Client: The target is an Ig-like domain-containing protein from Actinomycetes: MLNRAQFVRRTAATVAGVALAATGFGVAGALQANAAVTQPVAAPVAVKTITIKSDKATAKAWAKVSFSGKTTGIAKNTVVQVQRFENGKWVNFPATTKVTAKSTYSVWVQSGRVGVNKFRVLSAKTASAAVNVTITK

The starting nanobody, numbered sequentially along the chain, is: QVKLEESGGGLVQAGGSLRLSCAASGSIDDDYVMGWFRQAPGKEREFVADIMLSNGFTYYADSVKGRFTIYRDNYKNTVYLQMNSLKPEDTAVYYCNARNSSKGEQYWGQGTQVTVSS

Structure prediction before any mutation:
Amino acid sequence: MLNRAQFVRRTAATVAGVALAATGFGVAGALQANAAVTQPVAAPVAVKTITIKSDKATAKAWAKVSFSGKTTGIAKNTVVQVQRFENGKWVNFPATTKVTAKSTYSVWVQSGRVGVNKFRVLSAKTASAAVNVTITK
Amino acid sequence: QVKLEESGGGLVQAGGSLRLSCAASGSIDDDYVMGWFRQAPGKEREFVADIMLSNGFTYYADSVKGRFTIYRDNYKNTVYLQMNSLKPEDTAVYYCNARNSSKGEQYWGQGTQVTVSS
Repeated sequence: MLNRAQFVRRTAATVAGVALAATGFGVAGALQANAAVTQPVAAPVAVKTITIKSDKATAKAWAKVSFSGKTTGIAKNTVVQVQRFENGKWVNFPATTKVTAKSTYSVWVQSGRVGVNKFRVLSAKTASAAVNVTITK
Repeated sequence: QVKLEESGGGLVQAGGSLRLSCAASGSIDDDYVMGWFRQAPGKEREFVADIMLSNGFTYYADSVKGRFTIYRDNYKNTVYLQMNSLKPEDTAVYYCNARNSSKGEQYWGQGTQVTVSS
């Protein structure tokens, strides 16, 4: 069923060098090329997403708050950067982690800024939704 | 276990400079953020500066931006706080802090006194 249409680098015209491949083609591991030429199908564009949830909606100043979530289309070991909304813009917050082999992350933050703090995470130029954490004295 | 030891505090005239050091022993790796907090008499502890060990990113409290610089020694587990243009309002006990944002581990030093006379 599968595994026979793999090498596009060259057409049947180069087959002389491919005699080796009579079976392993392509080799295919085999693989082969059809005589009929078709236009290549464009590869799907990878979609990148990252989610966020907070373990607390409210925390005392400098208490630990954990953010976690899942990614799609982002490789393991890619940095996940926490950002906080400050004065109308998102700025890097001093907390990071890395995407796990299971496409998850978990990161801890602490803040003394009393009031509602908006956080998000950024990974591979892809931002999560924002979450609010209210910091109390 | 991580242990932090501050040094470099002391008495200095307003407008002067001091450099604080924080030496870390134990397992500090690139996942740590190290920094400084301070506490003046009768006040709550407040953030001063952080440095992320993985990439050198720094973050400062607004009250110290442009006057204080945090940096690390690449060959030692030591972080420094260079404090310039010191003001009497900078008088506090300065605490070194190290935390691992991936695991949520956090450690504090014993504190070093900085006193800025007018």

Consultant: All structures here are computer models, and every effect on binding is predicted from them rather than measured.

Client: How does F57L/G104I fare?

Consultant: It is a far poorer predicted binder than the start. Binder Phe57 in CDR2 only grazed the target's Asn92, while Gly104 in CDR3 hydrogen-bonded through its backbone to target Lys64. The candidate has no reliable pose, so the cause is unclear.

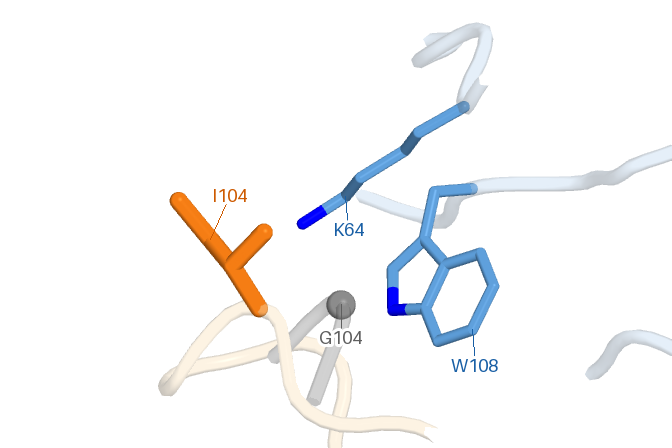
G104I beside target Lys64 and Trp108, with the old side chain gray, the new one orange and target residues blue. Dashes in these pictures mark polar contacts in a single prediction; the text counts only contacts that most of the models share.

Client: What about Y59A/R99I?

Consultant: This is a much poorer predicted binder, with no dependable pose. CDR2's Tyr59 hydrogen-bonded to target Arg84 and Glu86 and rested on Pro94, a reach alanine lacks. CDR3's Arg99 made only faint contact but could also matter.

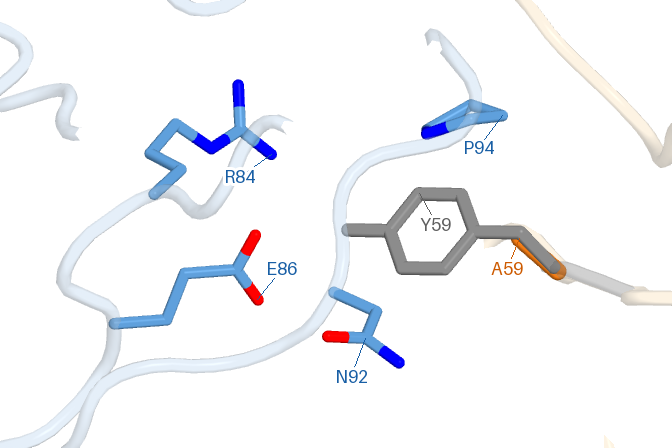
Y59A overlaid on the earlier pose, near target Arg84, Glu86 and Pro94.

Client: And K103T/G104N?

Consultant: Again a far poorer predicted binder. Binder Lys103 in CDR3 only brushed the target's Trp108. Changing Gly104 alongside it might disturb the loop, but the placement is too uncertain to tell.

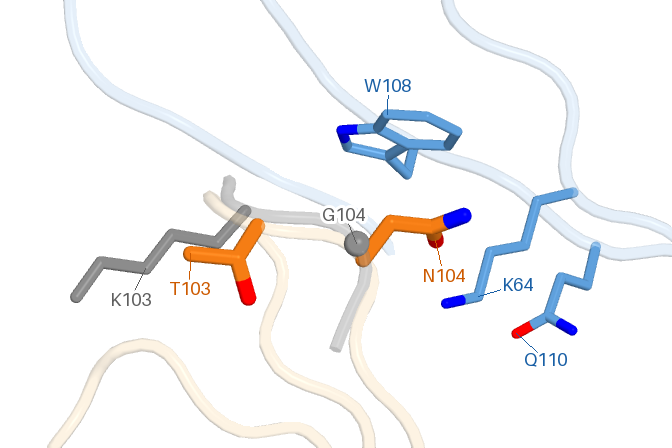
K103T/G104N overlaid on the earlier pose, with target Lys64, Trp108 and Gln110.

Client: What does D50Y/G104D do?

Consultant: It gives a better predicted binder and becomes the running best. Asp104 forms a salt bridge with target Lys64, replacing glycine's backbone hydrogen bond, while CDR2's Tyr50 lies against target Pro94 as aspartate did. Binder Lys103 gains a backbone hydrogen bond to target Trp108, and Ser101 loses its bond to target Thr96. The charge pairing plausibly helps, though neither mutation is tested alone.

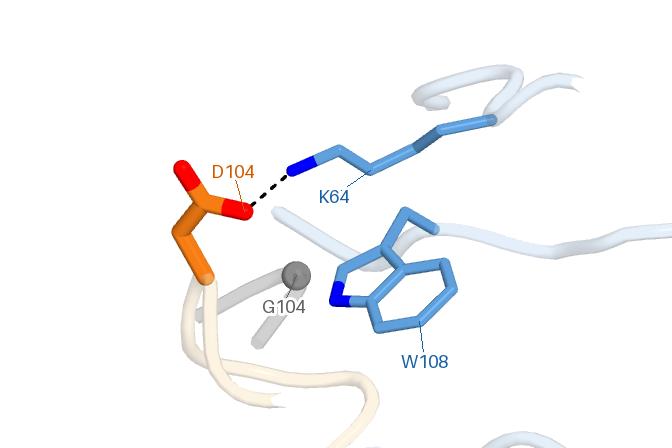
G104D with target Lys64 and Trp108.

Client: Building on that, F57K/D104E?

Consultant: That candidate is a poorer predicted binder. Glu104 keeps the charge but loses the salt bridge to target Lys64, suggesting that length matters. Lys57 only skims target Asn92, where phenylalanine now packed. Binder Val33 and Met52 also lose their packing on target Pro94, and Tyr59 its bond to target Arg84.

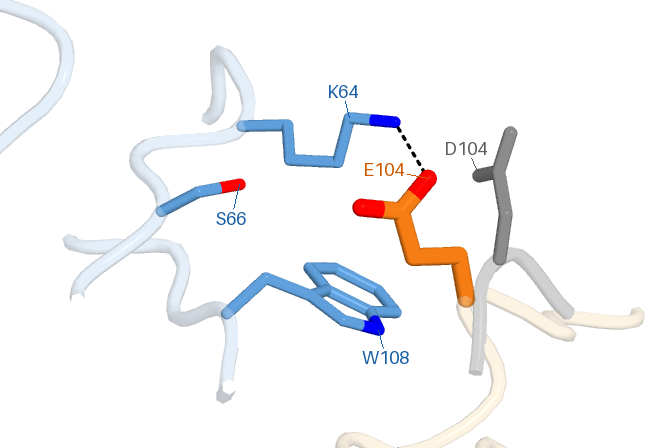
D104E near target Lys64, Ser66 and Trp108.

Client: How about Y59I/R99G?

Consultant: A much poorer predicted binder results, without a trustworthy pose. Isoleucine cannot supply Tyr59's hydrogen bonds. In the running best, binder Arg99 also bonds to the target's Pro94 backbone and leans on Trp108, so either loss could hurt.

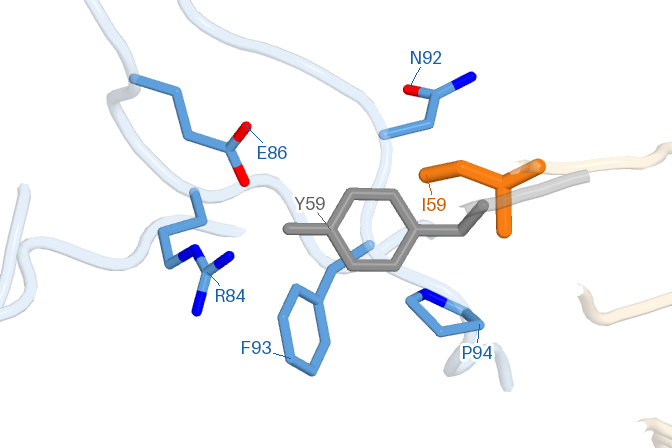
Y59I among target Arg84, Glu86, Phe93 and Pro94.

Client: Y59V/S101W?

Consultant: It too is a far poorer predicted binder, and its pose is unresolved. Valine lacks Tyr59's ring and hydroxyl. CDR3's Ser101 sat against target Ala95 and paired backbone to backbone with Trp108, a spot where tryptophan may be too bulky.

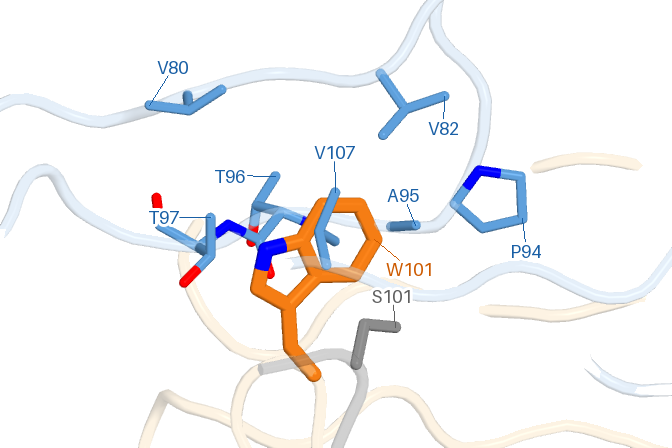
S101W overlaid on the earlier pose, near target Ala95, Thr96 and Val107.

Client: What happens with S101N/S102R?

Consultant: The pair makes a much poorer predicted binder, with no settled pose. Binder Ser102 nestled against target Thr97. A long, charged arginine might fit badly there, but its effect cannot be separated from that of Asn101.

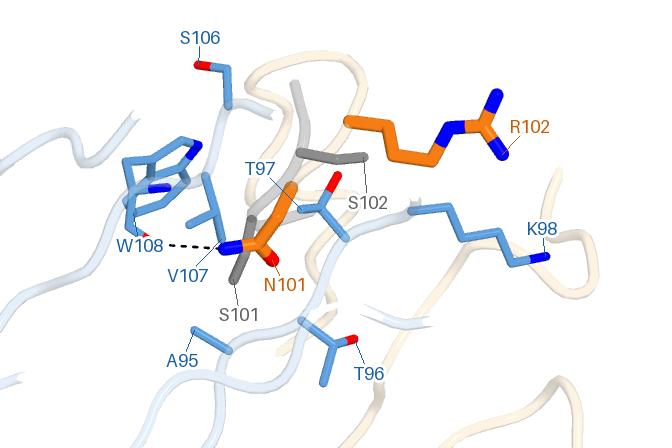
S101N/S102R with target Ala95, Thr97, Lys98 and Trp108.

Client: And S101M/Q106E?

Consultant: This is a far poorer predicted binder that cannot be placed reliably. Methionine may crowd Ser101's backbone pairing, while glutamate puts a charge where CDR3's Gln106 lay against target Trp108.

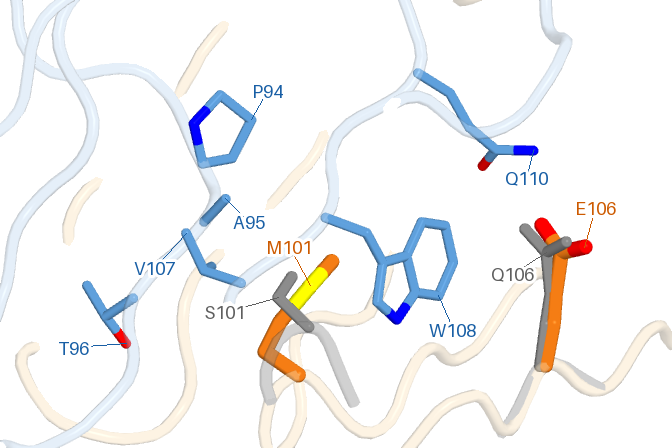
S101M/Q106E overlaid on the earlier pose, with target Ala95, Trp108 and Gln110.

Client: How does Y59F/N100D compare?

Consultant: It is a poorer predicted binder, and its pose is uncertain. Phenylalanine keeps the ring but lacks the hydroxyl for bonding to target Arg84 and Glu86. Aspartate adds a charge where CDR3's Asn100 made a backbone hydrogen bond to target Trp108, so the hydroxyl is only one suspect.

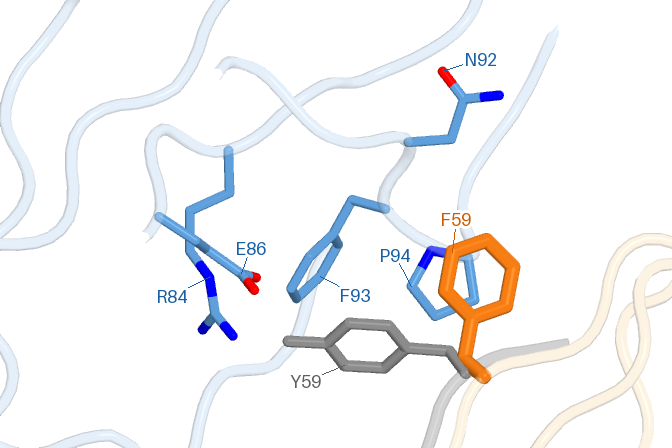
Y59F near target Arg84, Glu86 and Pro94.

Client: What about S101N/E105K?

Consultant: This one is a better predicted binder and takes over as the running best. Asn101 keeps serine's contacts, adding packing against target Trp108 and another hydrogen bond to its backbone. CDR3 position 105 hardly meets Trp108 with either charge. Asparagine therefore seems the likelier contributor, which casts suspicion on Arg102 in the earlier pairing.

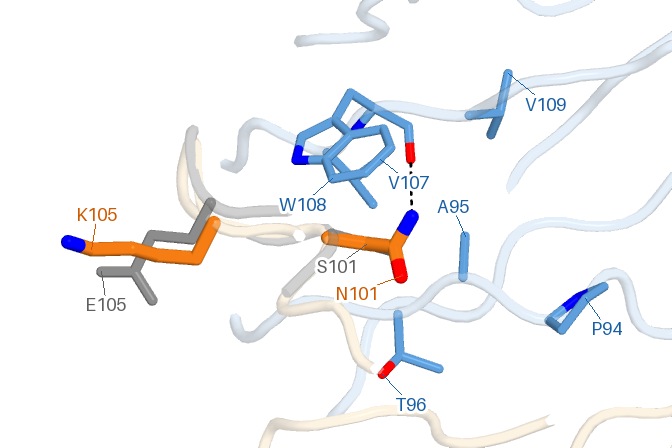
S101N/E105K with target Ala95, Val107 and Trp108.

Client: From there, Y50S/K105E?

Consultant: The result is a better predicted binder, and both mutations carry forward, restoring Glu105. The contacts do not explain it: Ser50 only grazes target Pro94, where tyrosine packed, position 105 stays marginal, and binder Gln106 loses a hydrogen bond to target Gln110.

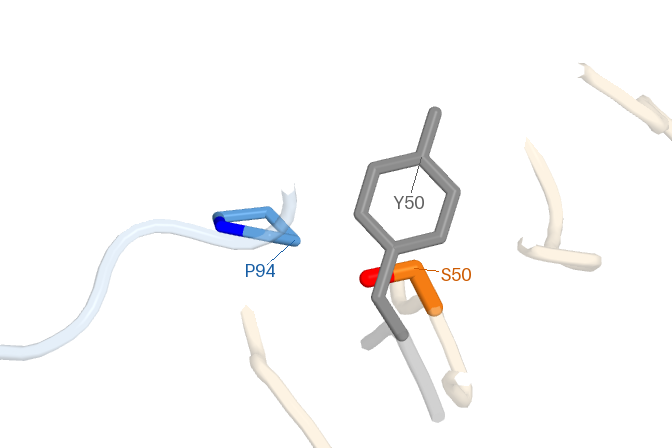
Y50S beside target Pro94.

Client: And F57Y/Q106T?

Consultant: It is a poorer predicted binder than the running best. Tyr57 stays against target Asn92 but gives up phenylalanine's contact with Pro94. The shorter Thr106 only brushes target Trp108, where glutamine packed. Lost packing at either site could account for the decline.

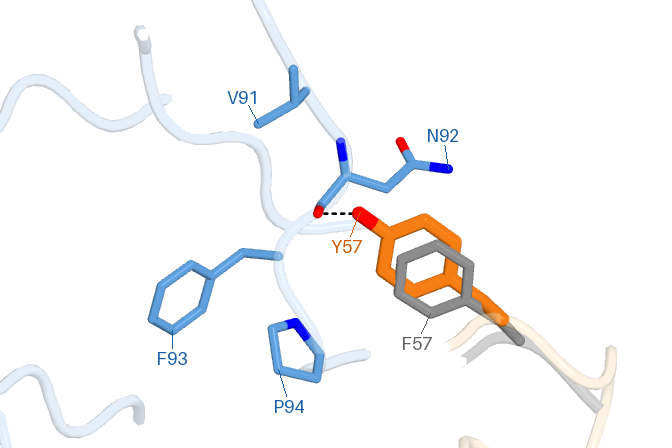
F57Y near target Asn92, Phe93 and Pro94.

Client: What does M52L/N101Y give?

Consultant: A far poorer predicted binder, lacking a credible pose. CDR2's flexible Met52 lay across target Pro94 and Thr96, which branched leucine may not match. Tyrosine in place of Asn101 fits the pattern of large residues faring badly there, though always with a partner mutation.

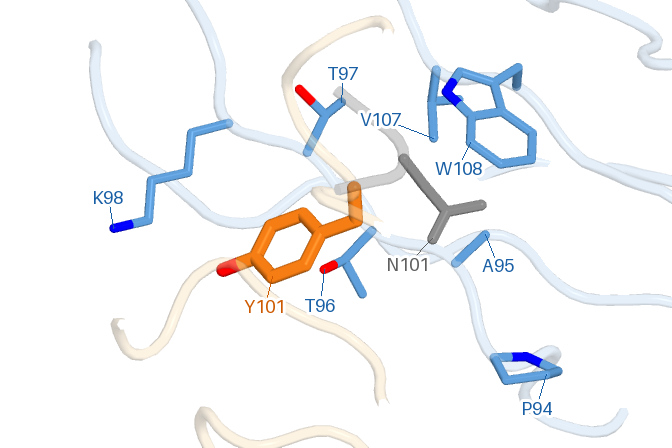
N101Y overlaid on the earlier pose, near target Ala95, Thr96 and Trp108.

Client: S50Y/Y59T?

Consultant: This is a much poorer predicted binder. Tyr50 regains packing on target Pro94, but Thr59 contacts target Gln81 and Asn92 instead of Arg84, Glu86 and Pro94, suggesting a shifted pose. Earlier running bests tolerated Tyr50, so losing Tyr59 is probably the larger problem.

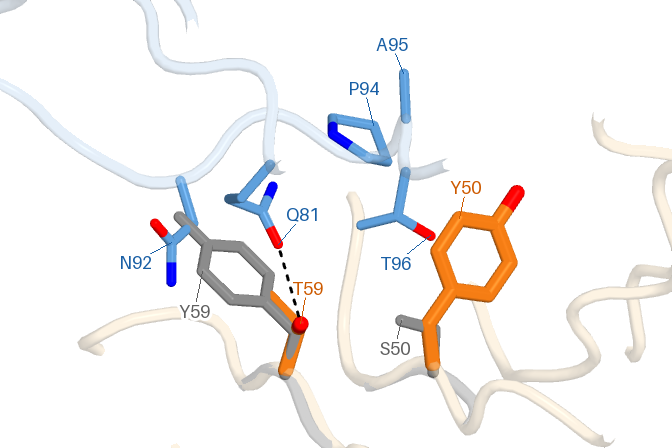
S50Y/Y59T with the old binder overlaid on the new pose, near target Gln81, Asn92 and Pro94.

Client: And V33G/Y59H?

Consultant: That is also a far poorer predicted binder. His59 still rests on target Pro94 but makes neither of tyrosine's hydrogen bonds, suggesting that a ring alone is insufficient. Gly33 in CDR1 also drops valine's faint touch on Pro94.

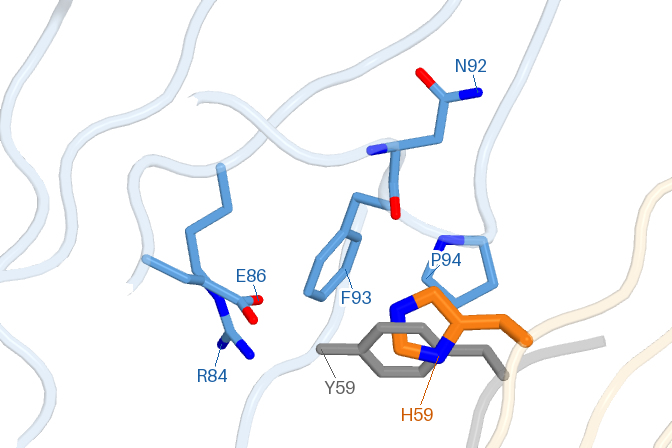
Y59H with target Arg84, Glu86 and Pro94.

Client: Which design is best overall?

Consultant: The one reached with Y50S/K105E, which differs from the start by D50S/S101N/G104D. It is a far better predicted binder than the start, with moderate confidence in its modelled interface.

Its sequence is: QVKLEESGGGLVQAGGSLRLSCAASGSIDDDYVMGWFRQAPGKEREFVASIMLSNGFTYYADSVKGRFTIYRDNYKNTVYLQMNSLKPEDTAVYYCNARNNSKDEQYWGQGTQVTVSS

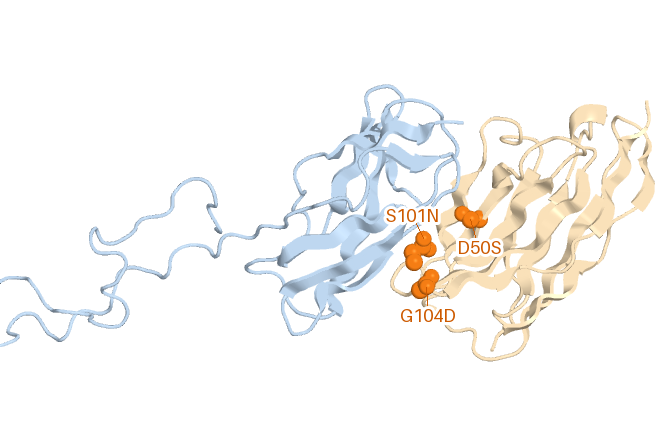
The final complex, with the target pale blue, the binder pale orange and side chains that differ from the start as orange spheres.

Client: What does this target want from a binder?

Consultant: The predictions favor a CDR3 that hydrogen-bonds to the target's Trp108 through the backbones of binder residues 100, 101 and 103, with Arg99 and Gln106 packed against that tryptophan. They favor compact polar asparagine at 101, small serine at 102 and a short acid, Asp104, facing target Lys64.

In CDR2, they favor Tyr59 bonding to target Arg84 and Glu86, with hydrophobic Met52 and Phe57 against target Pro94. Position 50 needs no large side chain. Framework Phe37 and Phe47 cover target Trp62, though neither is varied.

The changes to avoid appear to be replacing Tyr59, putting bulky residues at 101 or 102, and lengthening Asp104. Since every candidate carries two mutations, these preferences remain inferences.